Interviewer: What surface of the target does this binder cover?

Designer: Mainly a helix and its flanking loops, where hydrophobic side chains lie among charged ones. The target is a Legionellaceae response regulator containing a CheY-like receiver domain and an HTH DNA-binding domain, and the 89-residue minibinder meets it with its first two helices. Every structure and binding outcome here is computed, and none is measured.

Interviewer: The target sequence is: MPKSRPPIEILVVDDDEIDVMHVERELFKLNLPIQFQTAHDGVEALTKLTAKRNNQPIIPPKIIVLDLMMPKMNGLEFLKALRKQTQLTGVSIFVLTTSNNEKDKCAIEAYKVDGYFVKDTQFQEFIHTCKNVLTLITRSN

The starting binder is: SNYLYREAAWLYRILQEALAEVEAAPKEPTPSQRRFYERLIDFIKQYFRDMGWDEVIEAAGPLDDVREYLIALLRRELEHLARYLEENA

Each step changes the baseline, meaning the best design so far. Does S1F make the binder less effective?

Designer: No, it is predicted to be more effective, and S1F joins the baseline. Serine at the binder's N-terminus only grazes target N31, and phenylalanine finds no lasting contact, so the contacts leave the gain unexplained.

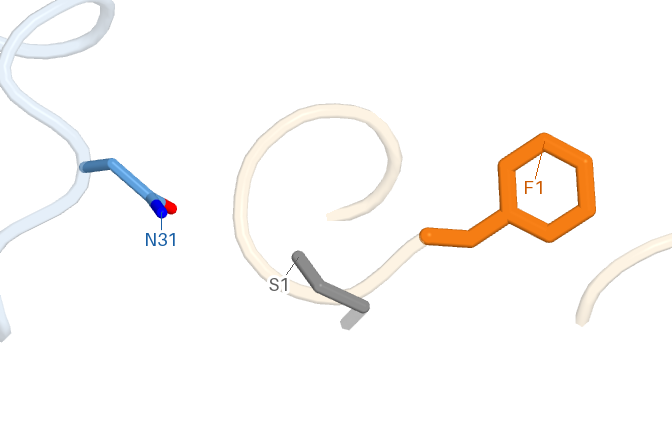
S1F beside target N31, with the old side chain gray, the new one orange and target residues blue. Throughout, dashed lines are the polar contacts of just the one model drawn; the description keeps to bonds found in a majority of the models.

Interviewer: Does the binder bind better with L40V?

Designer: No, far worse in the prediction. Leucine in the binder's second helix rests against target I18 and M21, while the valine variant has no reliable placement. The shorter, beta-branched side chain may fail to reach that hydrophobic patch.

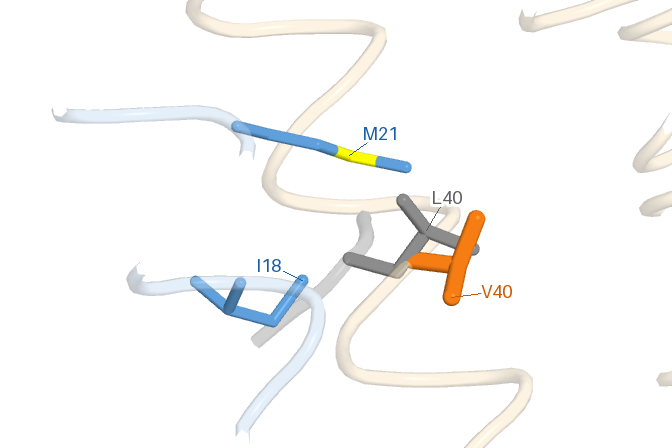
L40V with target I18 and M21.

Interviewer: My colleague thinks Q33E binds more poorly than the baseline. What is your opinion?

Designer: The prediction agrees, by a wide margin. This second-helix glutamine has no persistent target contact, yet glutamate leaves the binding mode uncertain. The contacts don't explain it, though extra negative charge might disfavor a surface bearing target D16, E17 and D19.

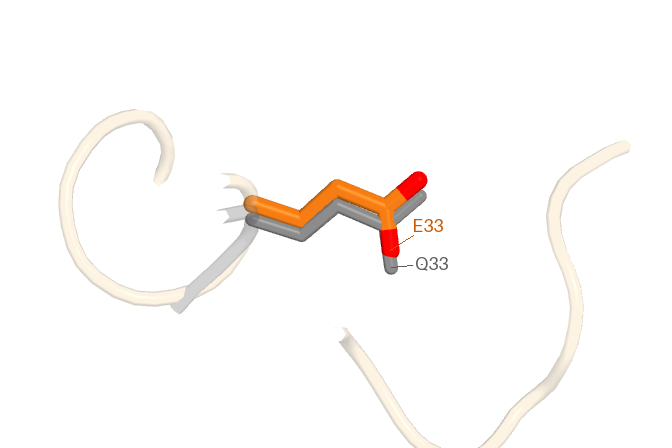
Q33E, with the variant laid onto the earlier design's pose.

Interviewer: What is the impact of I14L on binding strength?

Designer: Predicted strength decreases. Isoleucine in the binder's first helix touches target M21, and with leucine no dependable complex emerges. The two are equal in size and similarly hydrophobic, which suggests that shape matters here.

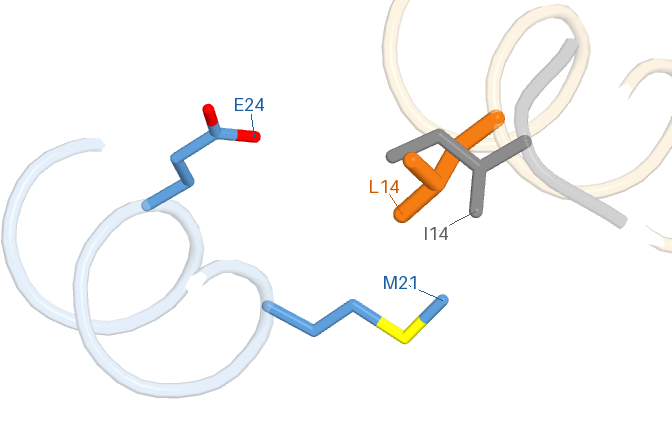
I14L with target M21 and E24.

Interviewer: Does I14V bind less well than the baseline?

Designer: No, it is predicted to bind better, and it is carried forward. Valine keeps the contact with target M21, while binder Y3 gains contacts with target F28 and K29. Retaining isoleucine's beta branch with less bulk may let the first helix settle more snugly.

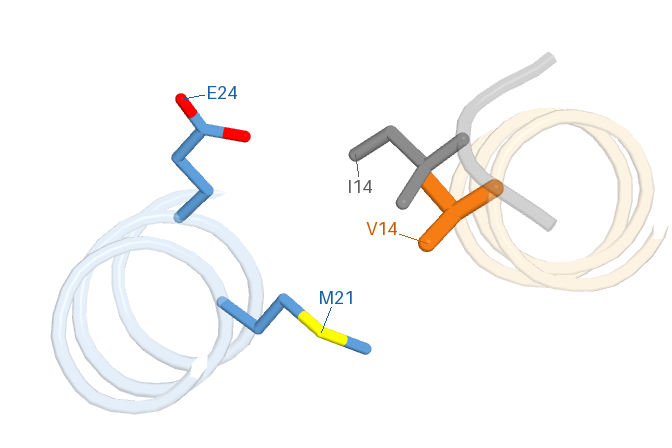
I14V with target M21 and E24.

Interviewer: True or false: L40M would outperform the baseline.

Designer: False, it is expected to fall far short. Methionine keeps target M21 but loses I18, and the binder shifts. Binder Y3 leaves target K29, binder W10 leaves target M21, and binder E7 loses its salt bridge to target R25. A flexible, unbranched chain may seat the helix less well than leucine.

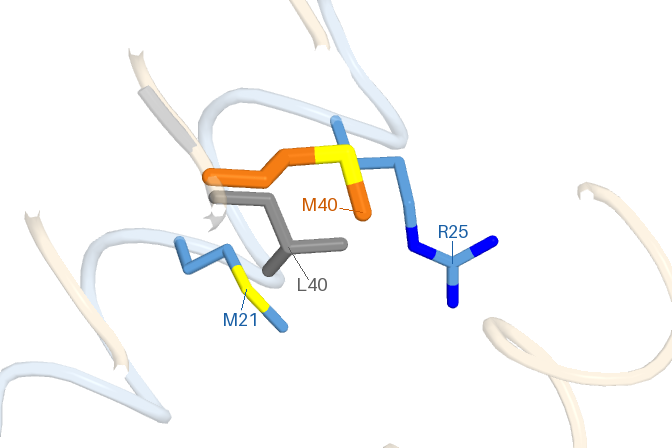
L40M with target M21 and R25, the old binder laid onto the new pose.

Interviewer: Does L40F render the binder less effective?

Designer: Yes, predicted binding is much poorer. Leucine's fit against target I18 and M21 gives way to an uncertain arrangement, perhaps because the ring is too bulky. Together with valine and methionine, this suggests that hydrophobicity alone is insufficient here.

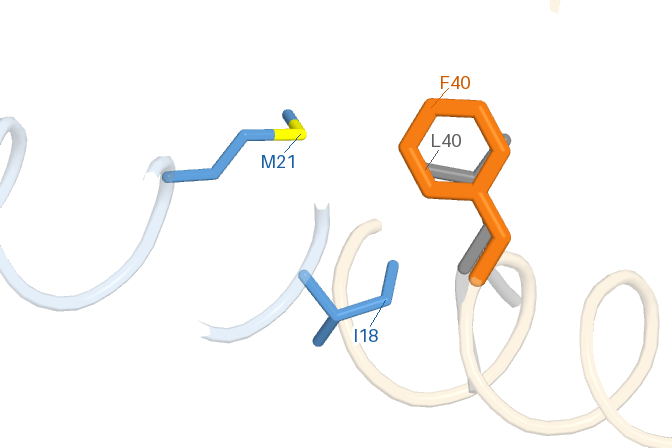
L40F with target I18 and M21.

Interviewer: Is binding better with E7Q?

Designer: No, it is modelled as far worse. The first-helix glutamate lies against target R25 and F28 and forms a salt bridge with that arginine. Glutamine is similar in size but neutral, and yields no convincing pose, so the charge probably matters.

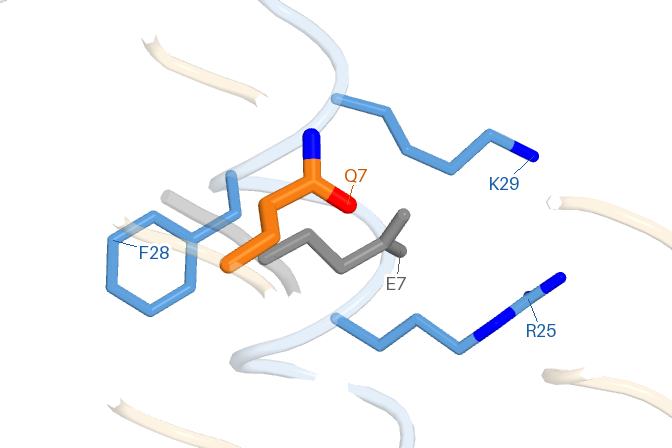
E7Q with target R25, F28 and K29.

Interviewer: Is my colleague right that Y3N binds more poorly than the baseline?

Designer: Yes, according to the prediction. Tyrosine, early in the binder's first helix, spans target F28, K29 and N31. Asparagine keeps only N31, and is presumably too small to cover the surface that the aromatic ring does.

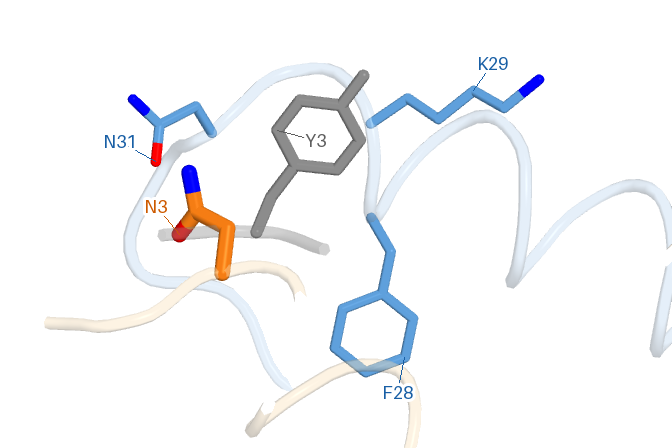
Y3N with target F28, K29 and N31.

Interviewer: How does A18K affect binding strength?

Designer: Computed strength increases, and A18K enters the baseline. Alanine at this first-helix position makes no regular contact, whereas lysine reaches target E17 and forms a salt bridge. Its positive charge may also ease the repulsion between target E17 and nearby binder E21.

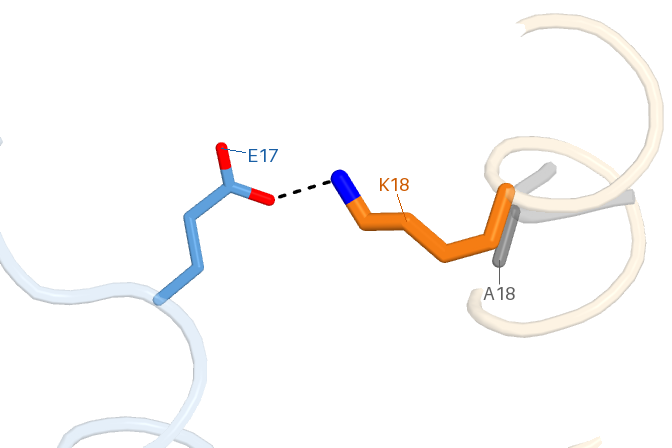
A18K with target E17.

Interviewer: Does the F43W variant bind less well than the baseline?

Designer: Yes, far less well in the model. The second-helix phenylalanine sits against target M21, H22 and R25, while tryptophan meets I18 and M21. Binder F36 picks up target E17. Binder Y3 gains target L32 but loses F28, K29 and its backbone hydrogen bond to N31. The larger ring seems to disturb even distant parts of the interface.

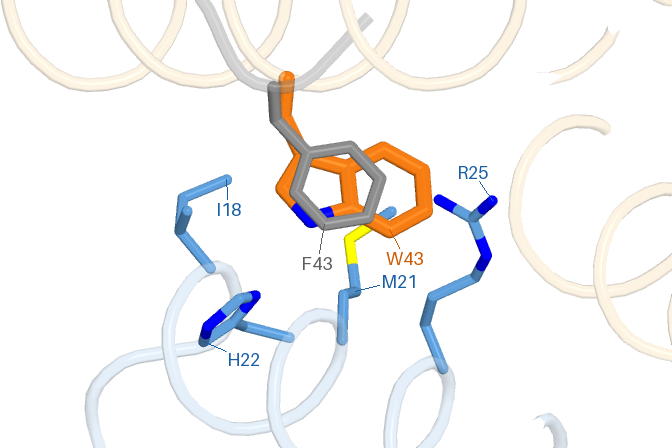
F43W with target I18, M21, H22 and R25.

Interviewer: True or false: F1M would beat the baseline.

Designer: False, they are predicted to roughly tie, so phenylalanine stays. In this baseline the terminal ring lies on target N31, L32 and P33, while methionine merely brushes N31. Those ring contacts apparently contribute little.

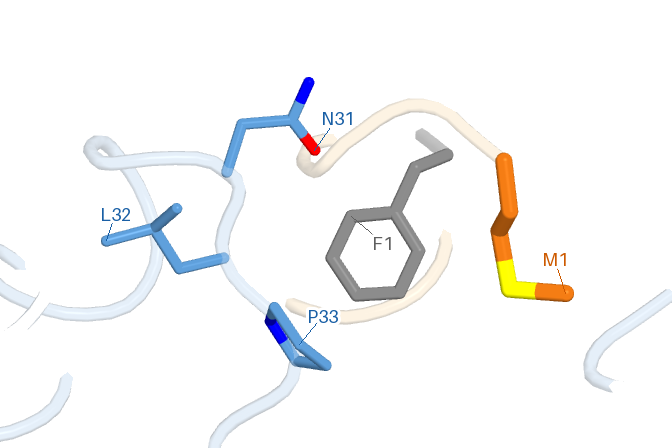
F1M with target N31, L32 and P33.

Interviewer: Does R39D make the binder less effective?

Designer: Yes, the predicted loss is large. The second-helix arginine forms salt bridges with target D16 and D19 and leans on I18. Aspartate retains only the I18 contact, and its negative charge probably repels the acidic residues that arginine attracts.

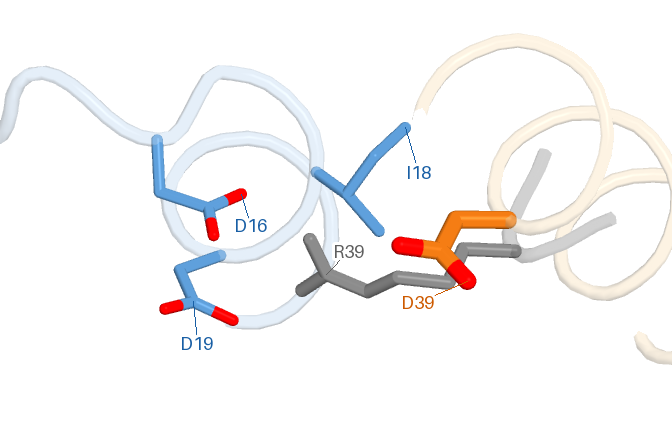
R39D with target D16, I18 and D19.

Interviewer: Does the binder do better with F43R?

Designer: No, computed binding is far worse. Arginine keeps target M21 and H22, hydrogen bonds to H22, and trades R25 for I18. Binder Y47 also gains target M21 and a hydrogen bond to H22, but binder Y3 loses target F28, K29 and its backbone bond to N31. As with tryptophan, the new contacts seem a poor exchange for the arrangement phenylalanine supports.

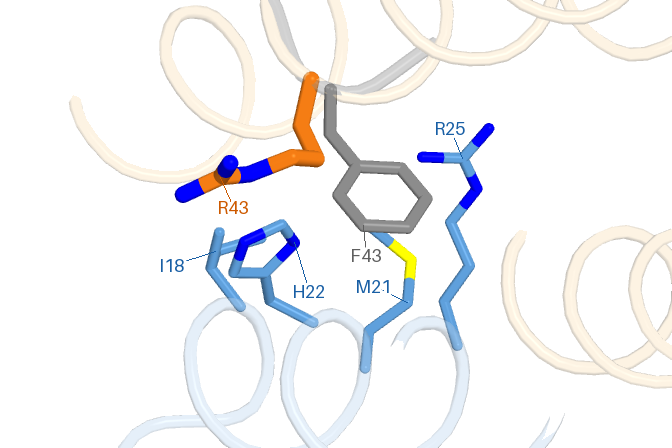
F43R with target I18, M21, H22 and R25.

Interviewer: My colleague expects Y47E to bind more poorly than the baseline. Do you agree?

Designer: Yes, it is predicted to bind much more poorly. The second-helix tyrosine rests on target R25. Glutamate keeps that contact and adds a salt bridge, and binder F36 gains target E17, but binder Y3 again loses target F28, K29 and the backbone bond to N31. Target R25 already has acidic partners in the baseline, so another may be worth less than the ring.

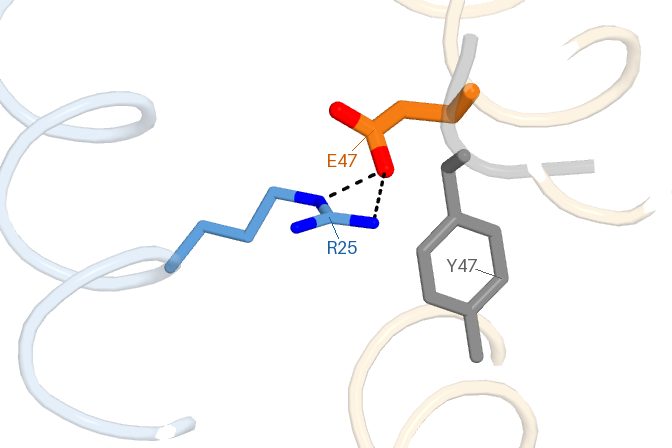
Y47E with target R25.

Interviewer: What does F48A do to binding strength?

Designer: Predicted strength increases, so F48A is kept. Neither phenylalanine nor alanine at this second-helix position has a sustained target contact, so the contacts offer no explanation. An indirect effect on how the binder's helices sit together is possible.

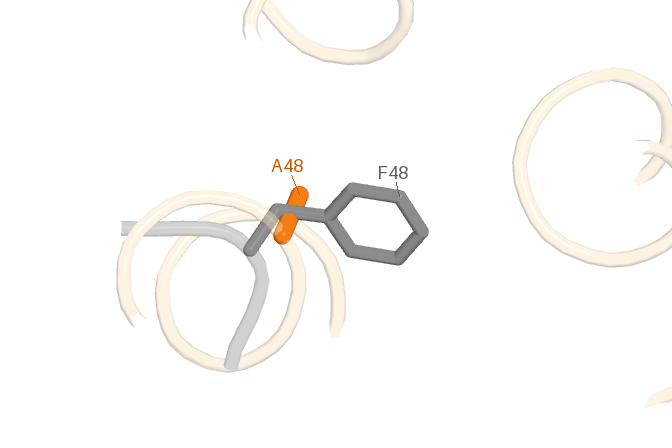
F48A, with no target residue close enough to be drawn.

Interviewer: Does R39F bind less well than the baseline?

Designer: Yes, far less well by prediction, with no trustworthy placement on the target. Phenylalanine could in principle cover target I18, but it cannot replace arginine's salt bridges to D16 and D19. Both substitutions here point to a need for positive charge.

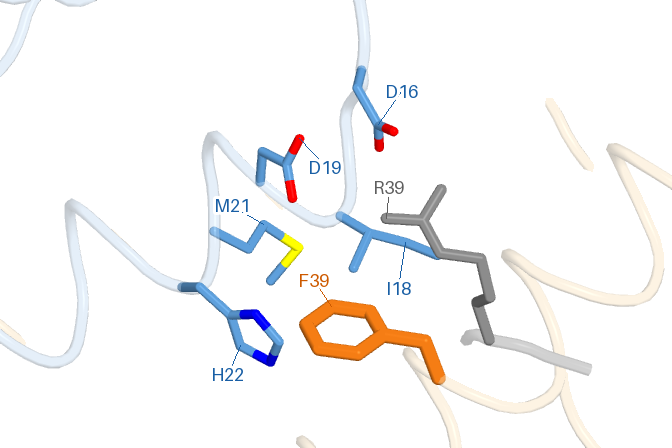
R39F with target D16, I18, D19, M21 and H22.

Interviewer: True or false: F1S would outperform the baseline.

Designer: False, modelled binding is about level, and the baseline keeps phenylalanine. Binder F1 now makes a backbone hydrogen bond to target N31, which serine only skims. Restoring the original residue costs little, so the early benefit of S1F may depend on the rest of the sequence.

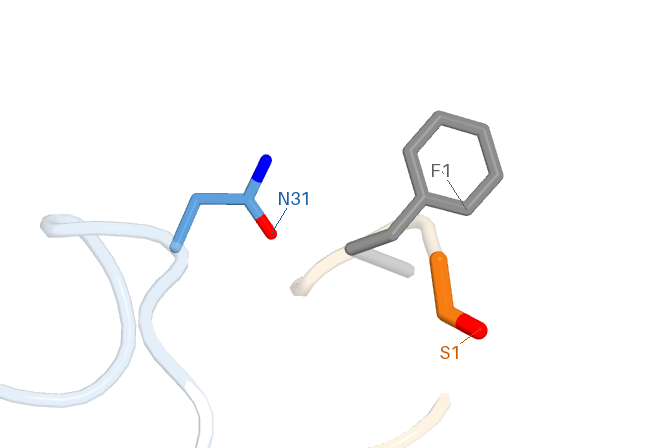
F1S with target N31.

Interviewer: Does L15V render the binder less effective?

Designer: No, it is predicted to be about equally effective, and leucine stays. This first-helix residue scarcely reaches target M21, and valine makes no consistent contact, so there seems little to lose.

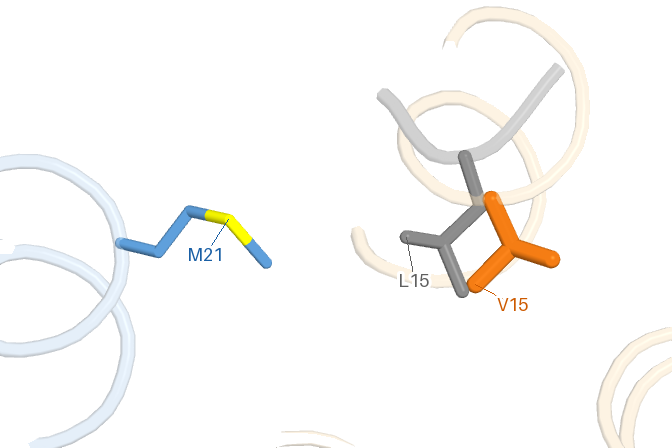
L15V with target M21.

Interviewer: Which design is best overall?

Designer: The one carrying S1F+I14V+A18K+F48A. It is predicted to bind far better than the starting design, and its interface is modelled with confidence.

Its sequence is: FNYLYREAAWLYRVLQEKLAEVEAAPKEPTPSQRRFYERLIDFIKQYARDMGWDEVIEAAGPLDDVREYLIALLRRELEHLARYLEENA

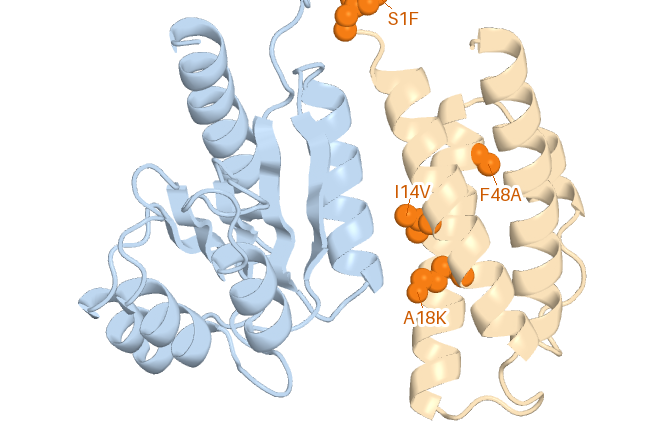
The final complex, with the target pale blue, the binder pale orange and side chains that differ from the start as orange spheres.

Interviewer: What does this target want from a binder?

Designer: The predictions favor a closely fitted hydrophobic center. That means binder L40 on target I18 and M21, binder F43 on target M21, H22 and R25, and the small, beta-branched binder V14 on target M21. Aromatic rings extend the interface, with binder Y3 across target F28, K29 and N31, and binder Y47 on target R25.

They also favor complementary charges around that center: binder R39 for target D16 and D19, binder K18 for target E17, and binder E7 for target R25. Binder R6, W10, F36 and D50 make contacts too, but no step tests them. Binder positions 1 and 15 look tolerant, and alanine is preferred to phenylalanine at 48.

The changes to avoid are reshaping binder L40 or F43, placing leucine at 14, removing the rings at 3 or 47, giving up the charges at 7 or 39, and introducing glutamate at 33. An added salt bridge or hydrogen bond looks worthwhile only when the rest of the interface stays in place.